A minibinder for the Corynebacterium Asp23/Gls24 envelope stress response protein

An exposed strand edge poses a mixed chemical problem. Its backbone needs hydrogen-bond partners in the proper geometry, while the hydrophobic and charged side chains around it call for quite different neighbours. The site here, on an Asp23/Gls24 family envelope stress response protein from Corynebacterium, was of this kind, and the binder was a 77-residue miniprotein. All structures and binding outcomes below are computer predictions, with nothing measured experimentally.

Target sequence: MAATQAPQLEVADARSIASKVKDVHGVAGLHSGRFGEVALLYPGERISGLRRVSGAGELHIEIHITADFSAGMNLHDLASDIRDVAQKACSIDLGRVDVIFSDATDSSTSTQ

Starting binder: SDEELALRLAREYQAELEAAGKSAFNQKDMKELTRRLAKAGIPKSVVERFAENIGGPHPRFSFRFVKNLIKFLFAQQ

Predicted complex (target, then binder):
Amino acid sequence: MAATQAPQLEVADARSIASKVKDVHGVAGLHSGRFGEVALLYPGERISGLRRVSGAGELHIEIHITADFSAGMNLHDLASDIRDVAQKACSIDLGRVDVIFSDATDSSTSTQ
Amino acid sequence: SDEELALRLAREYQAELEAAGKSAFNQKDMKELTRRLAKAGIPKSVVERFAENIGGPHPRFSFRFVKNLIKFLFAQQ
Repeated sequence: MAATQAPQLEVADARSIASKVKDVHGVAGLHSGRFGEVALLYPGERISGLRRVSGAGELHIEIHITADFSAGMNLHDLASDIRDVAQKACSIDLGRVDVIFSDATDSSTSTQ
Repeated sequence: SDEELALRLAREYQAELEAAGKSAFNQKDMKELTRRLAKAGIPKSVVERFAENIGGPHPRFSFRFVKNLIKFLFAQQ
């Protein structure tokens, strides 16, 4: 059973997660939401594309991505790869990671 | 066209989900959309590829993602 509250996600871990997820084959980038609302906020810094789900007893984050269909990707494998990369990029156990396919592009075009 | 029909069906189902308070397609919703596309006569090759892309355990798909997937599948015809 987890402690009485979830551990904090430090800004260094958030940066690392965002950076490494952007490099996953089939990821065109992180997606900041319809209104730019998907971000983790730190003093003087905003990490777009990640959001903490409040109220959970565990560290629970959403990762919002734009998929690149031209990469010949398998969406089953892509979501699994993103979760694995995020956990490896982070110094602590993430608990729960939700991958949100928020948009898609063909590498020759961009859609919002 | 078949693409226009598929996009209209996706928008119609999106409206149903929004009325039920949802902001994205989950796996069950994607399977239901697949069923509607097949029933409406969308070409089998497109429906099969759509179903392949949504198979397995996926967390959620935005409405914009589904629109772009449909466009992508028709562009590969």

In the starting model, a short binder strand from Pro59 to Phe61 lay alongside the target's strand, with binder Arg60 and Ser62 making backbone hydrogen bonds to target Phe101. Binder Arg60 and Arg64 formed salt bridges with target Glu62 and Asp103, respectively. The binder's fourth helix brought Phe65, Leu69 and Phe72 against target Phe69, and Asn53 on its third helix rested on target Leu75.

The first mutant, F61Y/F65L, was predicted to improve binding greatly. On the binder strand, Tyr61 kept the phenylalanine's contact with target Phe101 and also reached Leu75. On the fourth helix, Leu65 still met target Phe69, Leu75, Phe101 and Ala104, but no longer Asp103. Binder Asn68 lost its hydrogen bond to target Ala104, while binder Asn53 gained contact with target Asn74 and hydrogen bonds to the backbone of Leu75 and His76. A smaller residue at 65 may have let the binder settle more closely, although neither change was tested alone. This mutant became the running best.

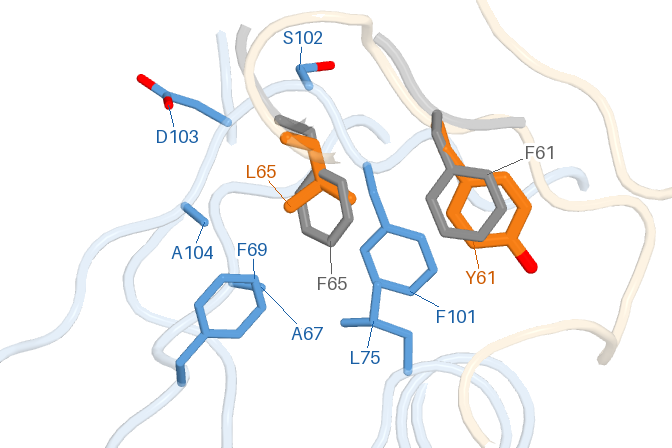
F61Y and F65L near target Phe69, Leu75 and Phe101, with old side chains in gray, new ones in orange and target residues in blue. Here and below, any dashes link polar atoms that lie close in one sampled model; a bond that most other predictions lack is treated as absent in the text.

With G56Y/L69I, predicted affinity was far lower, and the running best stayed. Binder Gly56, in the loop before the strand, had grazed target His76 and Ala79, and binder Leu69 had rested on target Phe69. The mutant could not be placed reliably, so its contacts are unknown. A tyrosine might crowd the loop, or the branching of isoleucine might disturb helix packing.

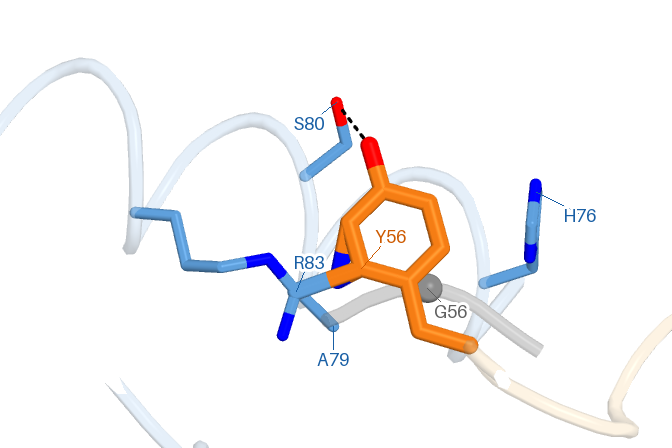
G56Y beside target His76, Ala79, Ser80 and Arg83.

G55N/Y61W was predicted to weaken binding severely and was dropped. Binder Gly55 had lightly touched target His76 and Ala79 from the same loop, while binder Tyr61 had lain against target Leu75 and Phe101. No convincing bound arrangement emerged. The loop may need glycine's conformational freedom, or the indole may be too large for the tyrosine's space.

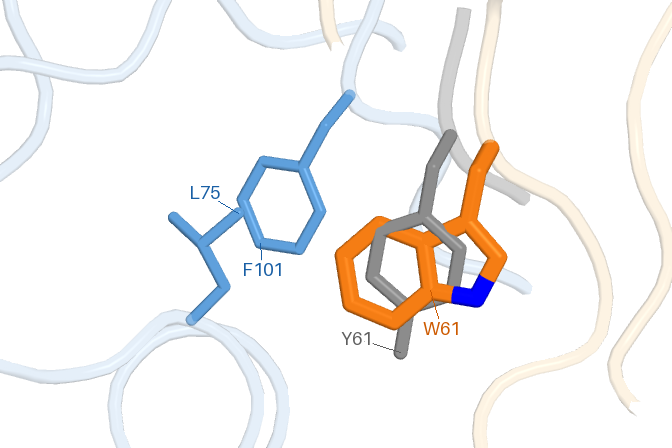
Y61W with target Leu75 and Phe101.

The modelled interface deteriorated sharply with G55Q/R64Q, and neither change was kept. The pair put a long side chain at binder position 55, near target His76 and Ala79, and removed the charge that had paired binder Arg64 with target Asp103. The resulting complex was too uncertain to interpret. This second setback involving Gly55 suggested a preference for glycine there, though another change had accompanied it each time.

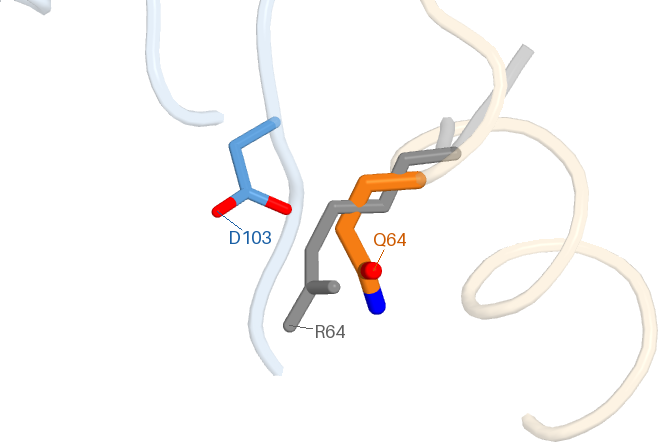
R64Q next to target Asp103.

L65V/Q76N was predicted to strengthen binding. Binder Val65 gave up leucine's contacts with target Phe69, Leu75 and Ala104 and sat over the stretch formed by Phe101, Ser102 and Asp103. Near the binder's C terminus, Asn76 brushed target Asp106, where Gln76 had made no lasting contact. A compact side chain at 65 may fit well against the target strand, but the contribution of Asn76 cannot be separated out. Both changes entered the running best.

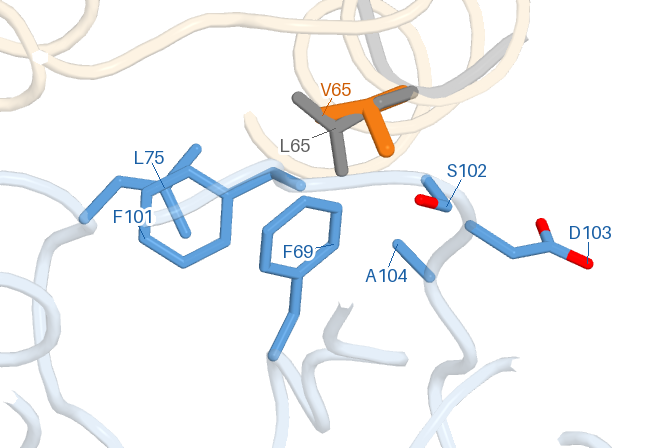
L65V among target Phe69, Leu75 and Phe101 through Ala104.

For V65D/N76Y, predicted affinity fell steeply, and the mutant was set aside. It had no dependable docking geometry. In the previous arrangement, an aspartate replacing binder Val65 would lie against the ring of target Phe101 and close to Asp103, probably paying for both lost hydration and charge repulsion. The tyrosine at binder position 76, previously only a glancing contact with target Asp106, may also have contributed.

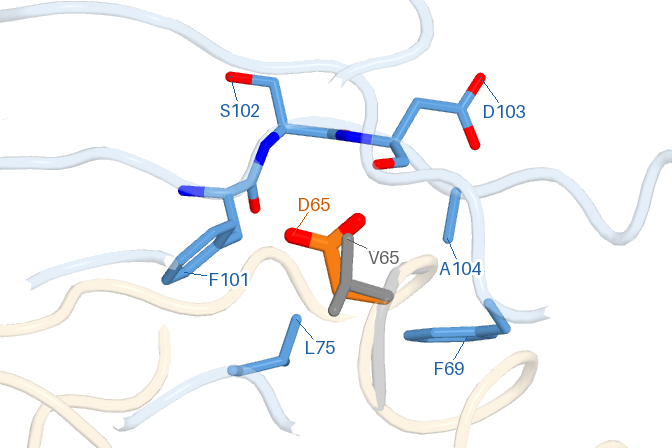
V65D laid onto the earlier design's pose, near target Phe101, Ser102 and Asp103.

H58W/L69W was predicted to impair binding heavily, leaving the running best unchanged. Binder His58, just before the strand, had lain against target Arg96 and Asp98, and binder Leu69 against target Phe69. The prediction gave no trustworthy position for the mutant. Either rigid indole could have been difficult to accommodate, and the pair does not reveal which mattered.

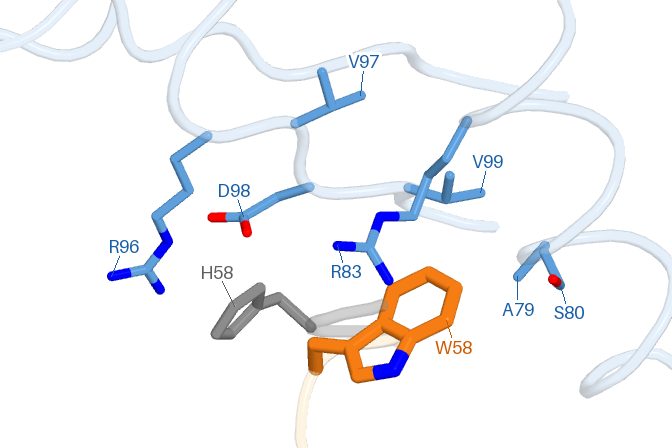
H58W near target Arg83, Arg96, Asp98 and Val99.

E52R/R64N left predicted affinity about the same and was not adopted. Binder position 52, on the third helix, only skimmed target Asn74 and His76 with either charge. Binder Asn64 replaced the salt bridge to target Asp103 with a hydrogen bond. Unless the changes offset each other, a neutral polar partner can serve here, which points toward Gly55 as the more sensitive position in G55Q/R64Q.

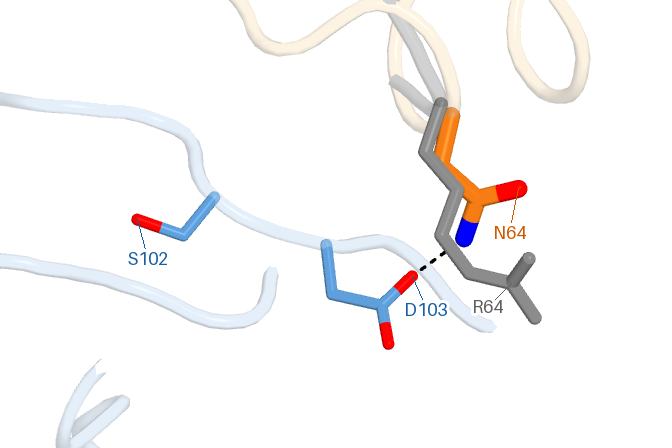
R64N beside target Ser102 and Asp103.

With G56S/V65F the modelled interface deteriorated, so the running best stood. The backbone of binder Ser56 made a hydrogen bond to target Arg83, and binder Phe65 spread beyond valine's footprint to target Ala67, Phe69, Leu75 and Ala104. Binder Asn68 also gained hydrogen bonds. However, binder Asn53 lost its contact with target Asn74 and its backbone bond to His76, and binder Pro57 left target Ala79. The ring may have shifted the binder's seating, though the serine could share responsibility.

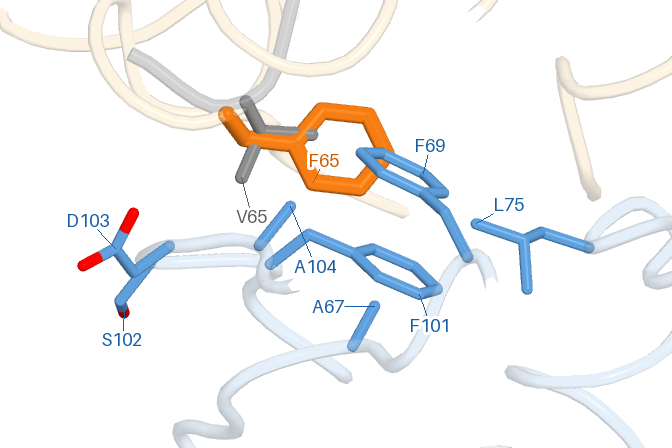
V65F among target Ala67, Phe69, Leu75, Phe101 and Asp103.

The single change P59T was predicted to improve binding. At the start of the binder strand, proline had made only marginal contact with target Val99, whereas threonine hydrogen-bonded to target Arg83 and leaned on Phe101. Binder His58 gained backbone hydrogen bonds to target Arg83 and Val99, and binder Arg60 gained a salt bridge to target Asp98, while binder Pro57 drew away from target Ala79, Ser80 and Arg83. Proline restricts the backbone and threonine suits an extended conformation, so the gain plausibly came from longer strand pairing as well as the new hydroxyl. Thr59 was carried forward.

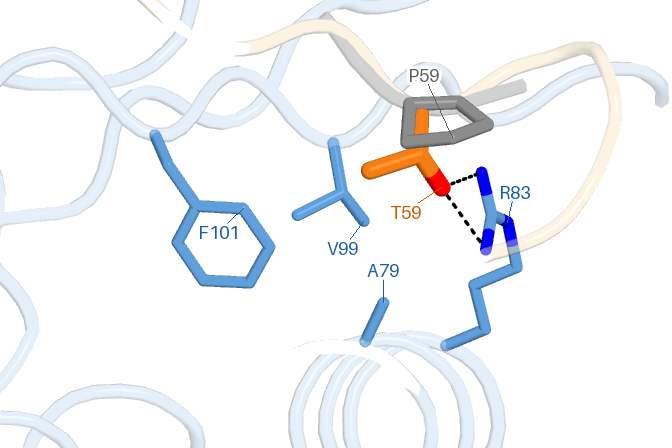
P59T with target Ala79, Arg83, Val99 and Phe101.

Predicted affinity was much lower for L69Q/K71T, which was discarded. On the fourth helix, binder Leu69 had covered part of target Phe69, while binder Lys71 had no consistent partner. No reliable complex was obtained. A polar amide would probably be a poor substitute against the aromatic ring, and threonine could also have destabilized the helix.

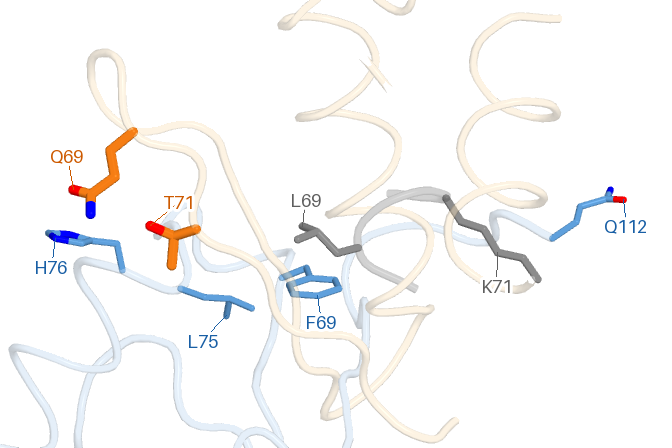
L69Q and K71T laid onto the earlier design's pose, with target Phe69, Leu75 and His76.

N53V was predicted to weaken binding greatly and was not kept. Binder Asn53 had touched target Asn74 and Leu75, bonding through its side chain to the backbone of Leu75 and through its own backbone to that of His76. Valine retained only the packing against target Leu75. Elsewhere, binder Leu69 gained contact with target Met73, and binder His58 lost contact with target Asp98. Because this change came alone, it suggests that the hydrogen bonds at 53 anchored the third helix in a way that hydrophobic contact could not.

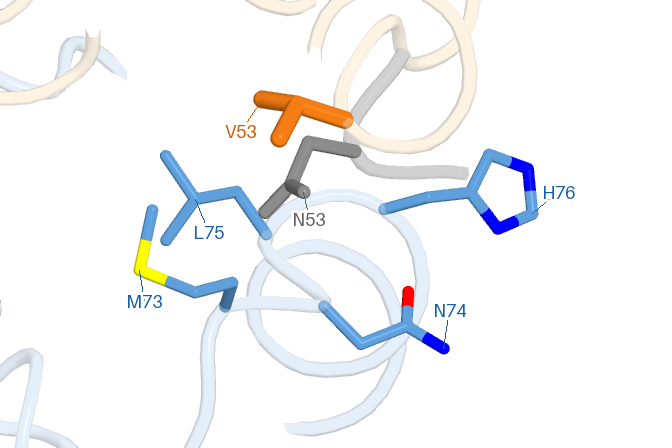
N53V beside target Met73, Asn74, Leu75 and His76.

H58R made little difference to predicted binding, and histidine was retained. Binder Arg58 kept the backbone hydrogen bonds to target Arg83 and Val99 and the contact with Arg96, losing only the packing against Asp98. This position seemed to work mainly through its backbone, although the earlier tryptophan mutant leaves open a limit on side-chain shape.

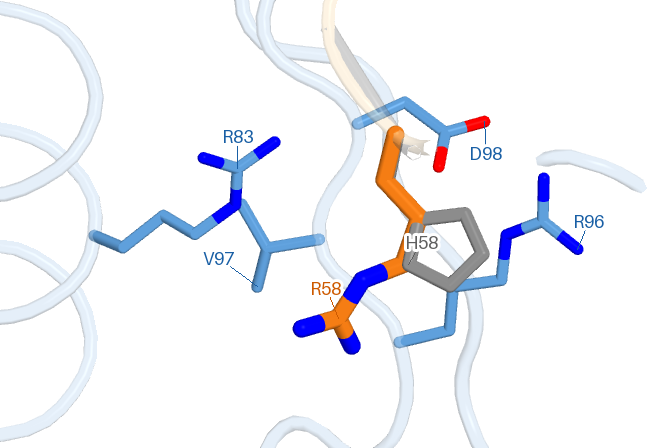
H58R near target Arg83, Arg96, Val97 and Asp98.

After N68D/F72Q, predicted affinity was essentially unchanged, as was the running best. Binder Asn68 had only skirted the target, and aspartate put a negative charge near target Asp103. Binder Gln72 still lay against target Phe69 but lacked phenylalanine's contact with Asp106. The contacts do not explain why this cost so little; perhaps both positions are exposed enough to be forgiving.

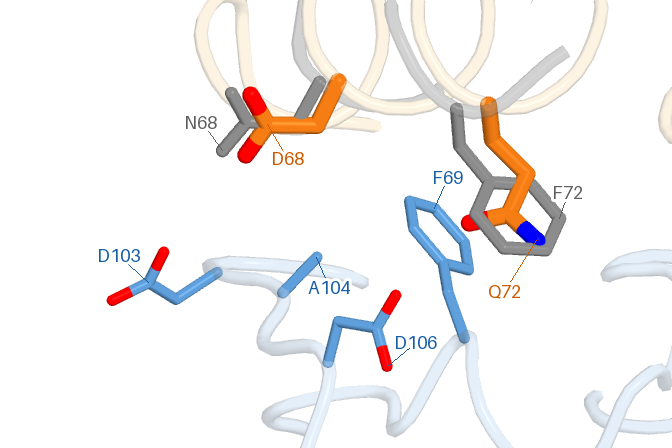
N68D and F72Q with target Phe69, Asp103, Ala104 and Asp106.

V65H was predicted to impair binding, so valine stayed. Binder His65 touched target Phe69, Phe101, Asp103 and Ala104, and binder Asn68 gained hydrogen bonds to the last two. Meanwhile, binder Asn53 lost its backbone bond to target His76, binder Thr59 its bond to target Arg83, and binder Tyr61 its contact with target Leu75. As with phenylalanine, a rigid ring at 65 appeared to gain local contacts at the expense of others across the interface.

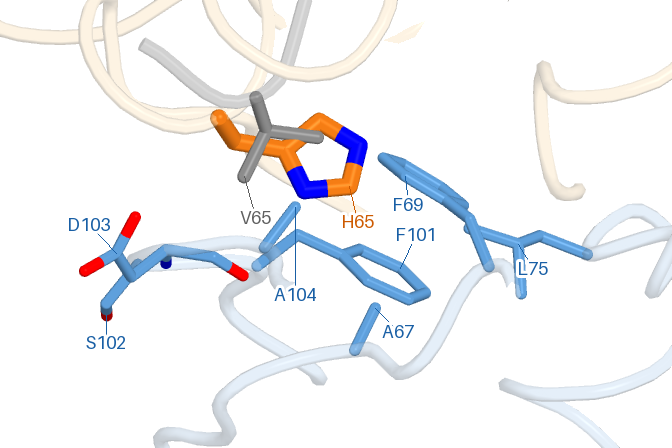
V65H among target Phe69, Leu75, Phe101, Asp103 and Ala104.

With V65M/L69V, predicted binding held roughly level, and the pair was not taken forward. Binder Met65 reached target Phe69, Leu75, Phe101, Asp103 and Ala104, while binder Val69 met target Met73 instead of Phe69. Binder Asn68 engaged target Asp103 and Ala104, and binder Asn53 gained contact with target Met73 but lost its backbone bond to His76. Losing that bond was therefore not always costly. A flexible chain at 65 may fit where a ring does not, or the smaller residue at 69 may have compensated.

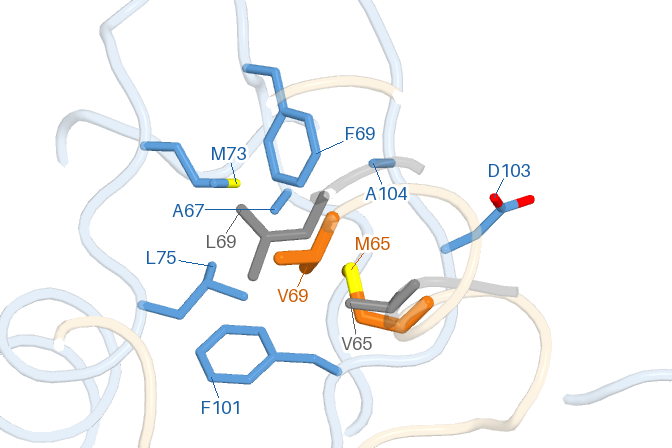
V65M and L69V near target Phe69, Met73, Leu75 and Phe101.

Predicted affinity was lower with N53S, and asparagine was kept. Binder Ser53 preserved the contact with target Leu75 and the backbone bond to His76, but lost the contact with Asn74 and the side-chain bond to the Leu75 backbone. Serine was probably too short to do the amide's job. Its partial retention of the hydrogen bonding fits a milder penalty than valine's.

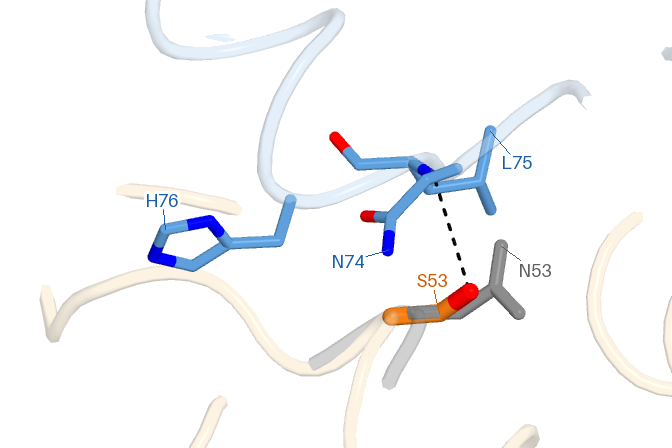
N53S beside target Asn74, Leu75 and His76.

The best design overall was the one obtained with P59T, differing from the start by P59T/F61Y/F65V/Q76N. Its predicted binding was far stronger than the starting binder's, and its interface was modelled with confidence.

Final binder: SDEELALRLAREYQAELEAAGKSAFNQKDMKELTRRLAKAGIPKSVVERFAENIGGPHTRYSFRVVKNLIKFLFANQ

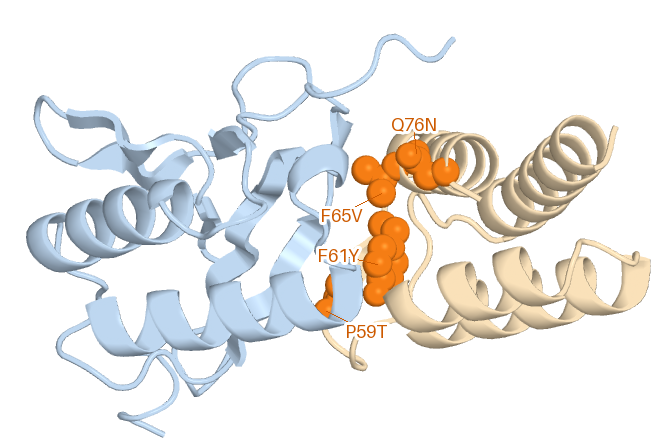
The whole final complex, with the target in pale blue, the binder in pale orange and side chains that differ from the start as orange spheres.

Against this target, the predictions favored a binder whose residues 58 to 62 pair with the backbone of target Val99 and Phe101. Within that stretch they preferred threonine to proline at 59, and the best design had Arg60 bridging to target Glu62 and Asp98 and Tyr61 covering target Leu75 and Phe101. The clearest side-chain requirement was binder Asn53, whose amide reached the backbone of target Leu75. On the fourth helix, they favored a nonaromatic hydrophobic residue such as valine at 65, with an aliphatic residue at 69 and a hydrogen-bond donor at 64 for target Asp103.

Binder positions 52, 58, 68 and 72 appeared to allow some variation. The predictions argued against valine or serine at 53 and against a ring at 65. With less certainty, because the changes came in pairs, they also favored keeping the glycines at 55 and 56 and avoiding tryptophan at 61, a negative charge at 65, and a very bulky or polar side chain at 69.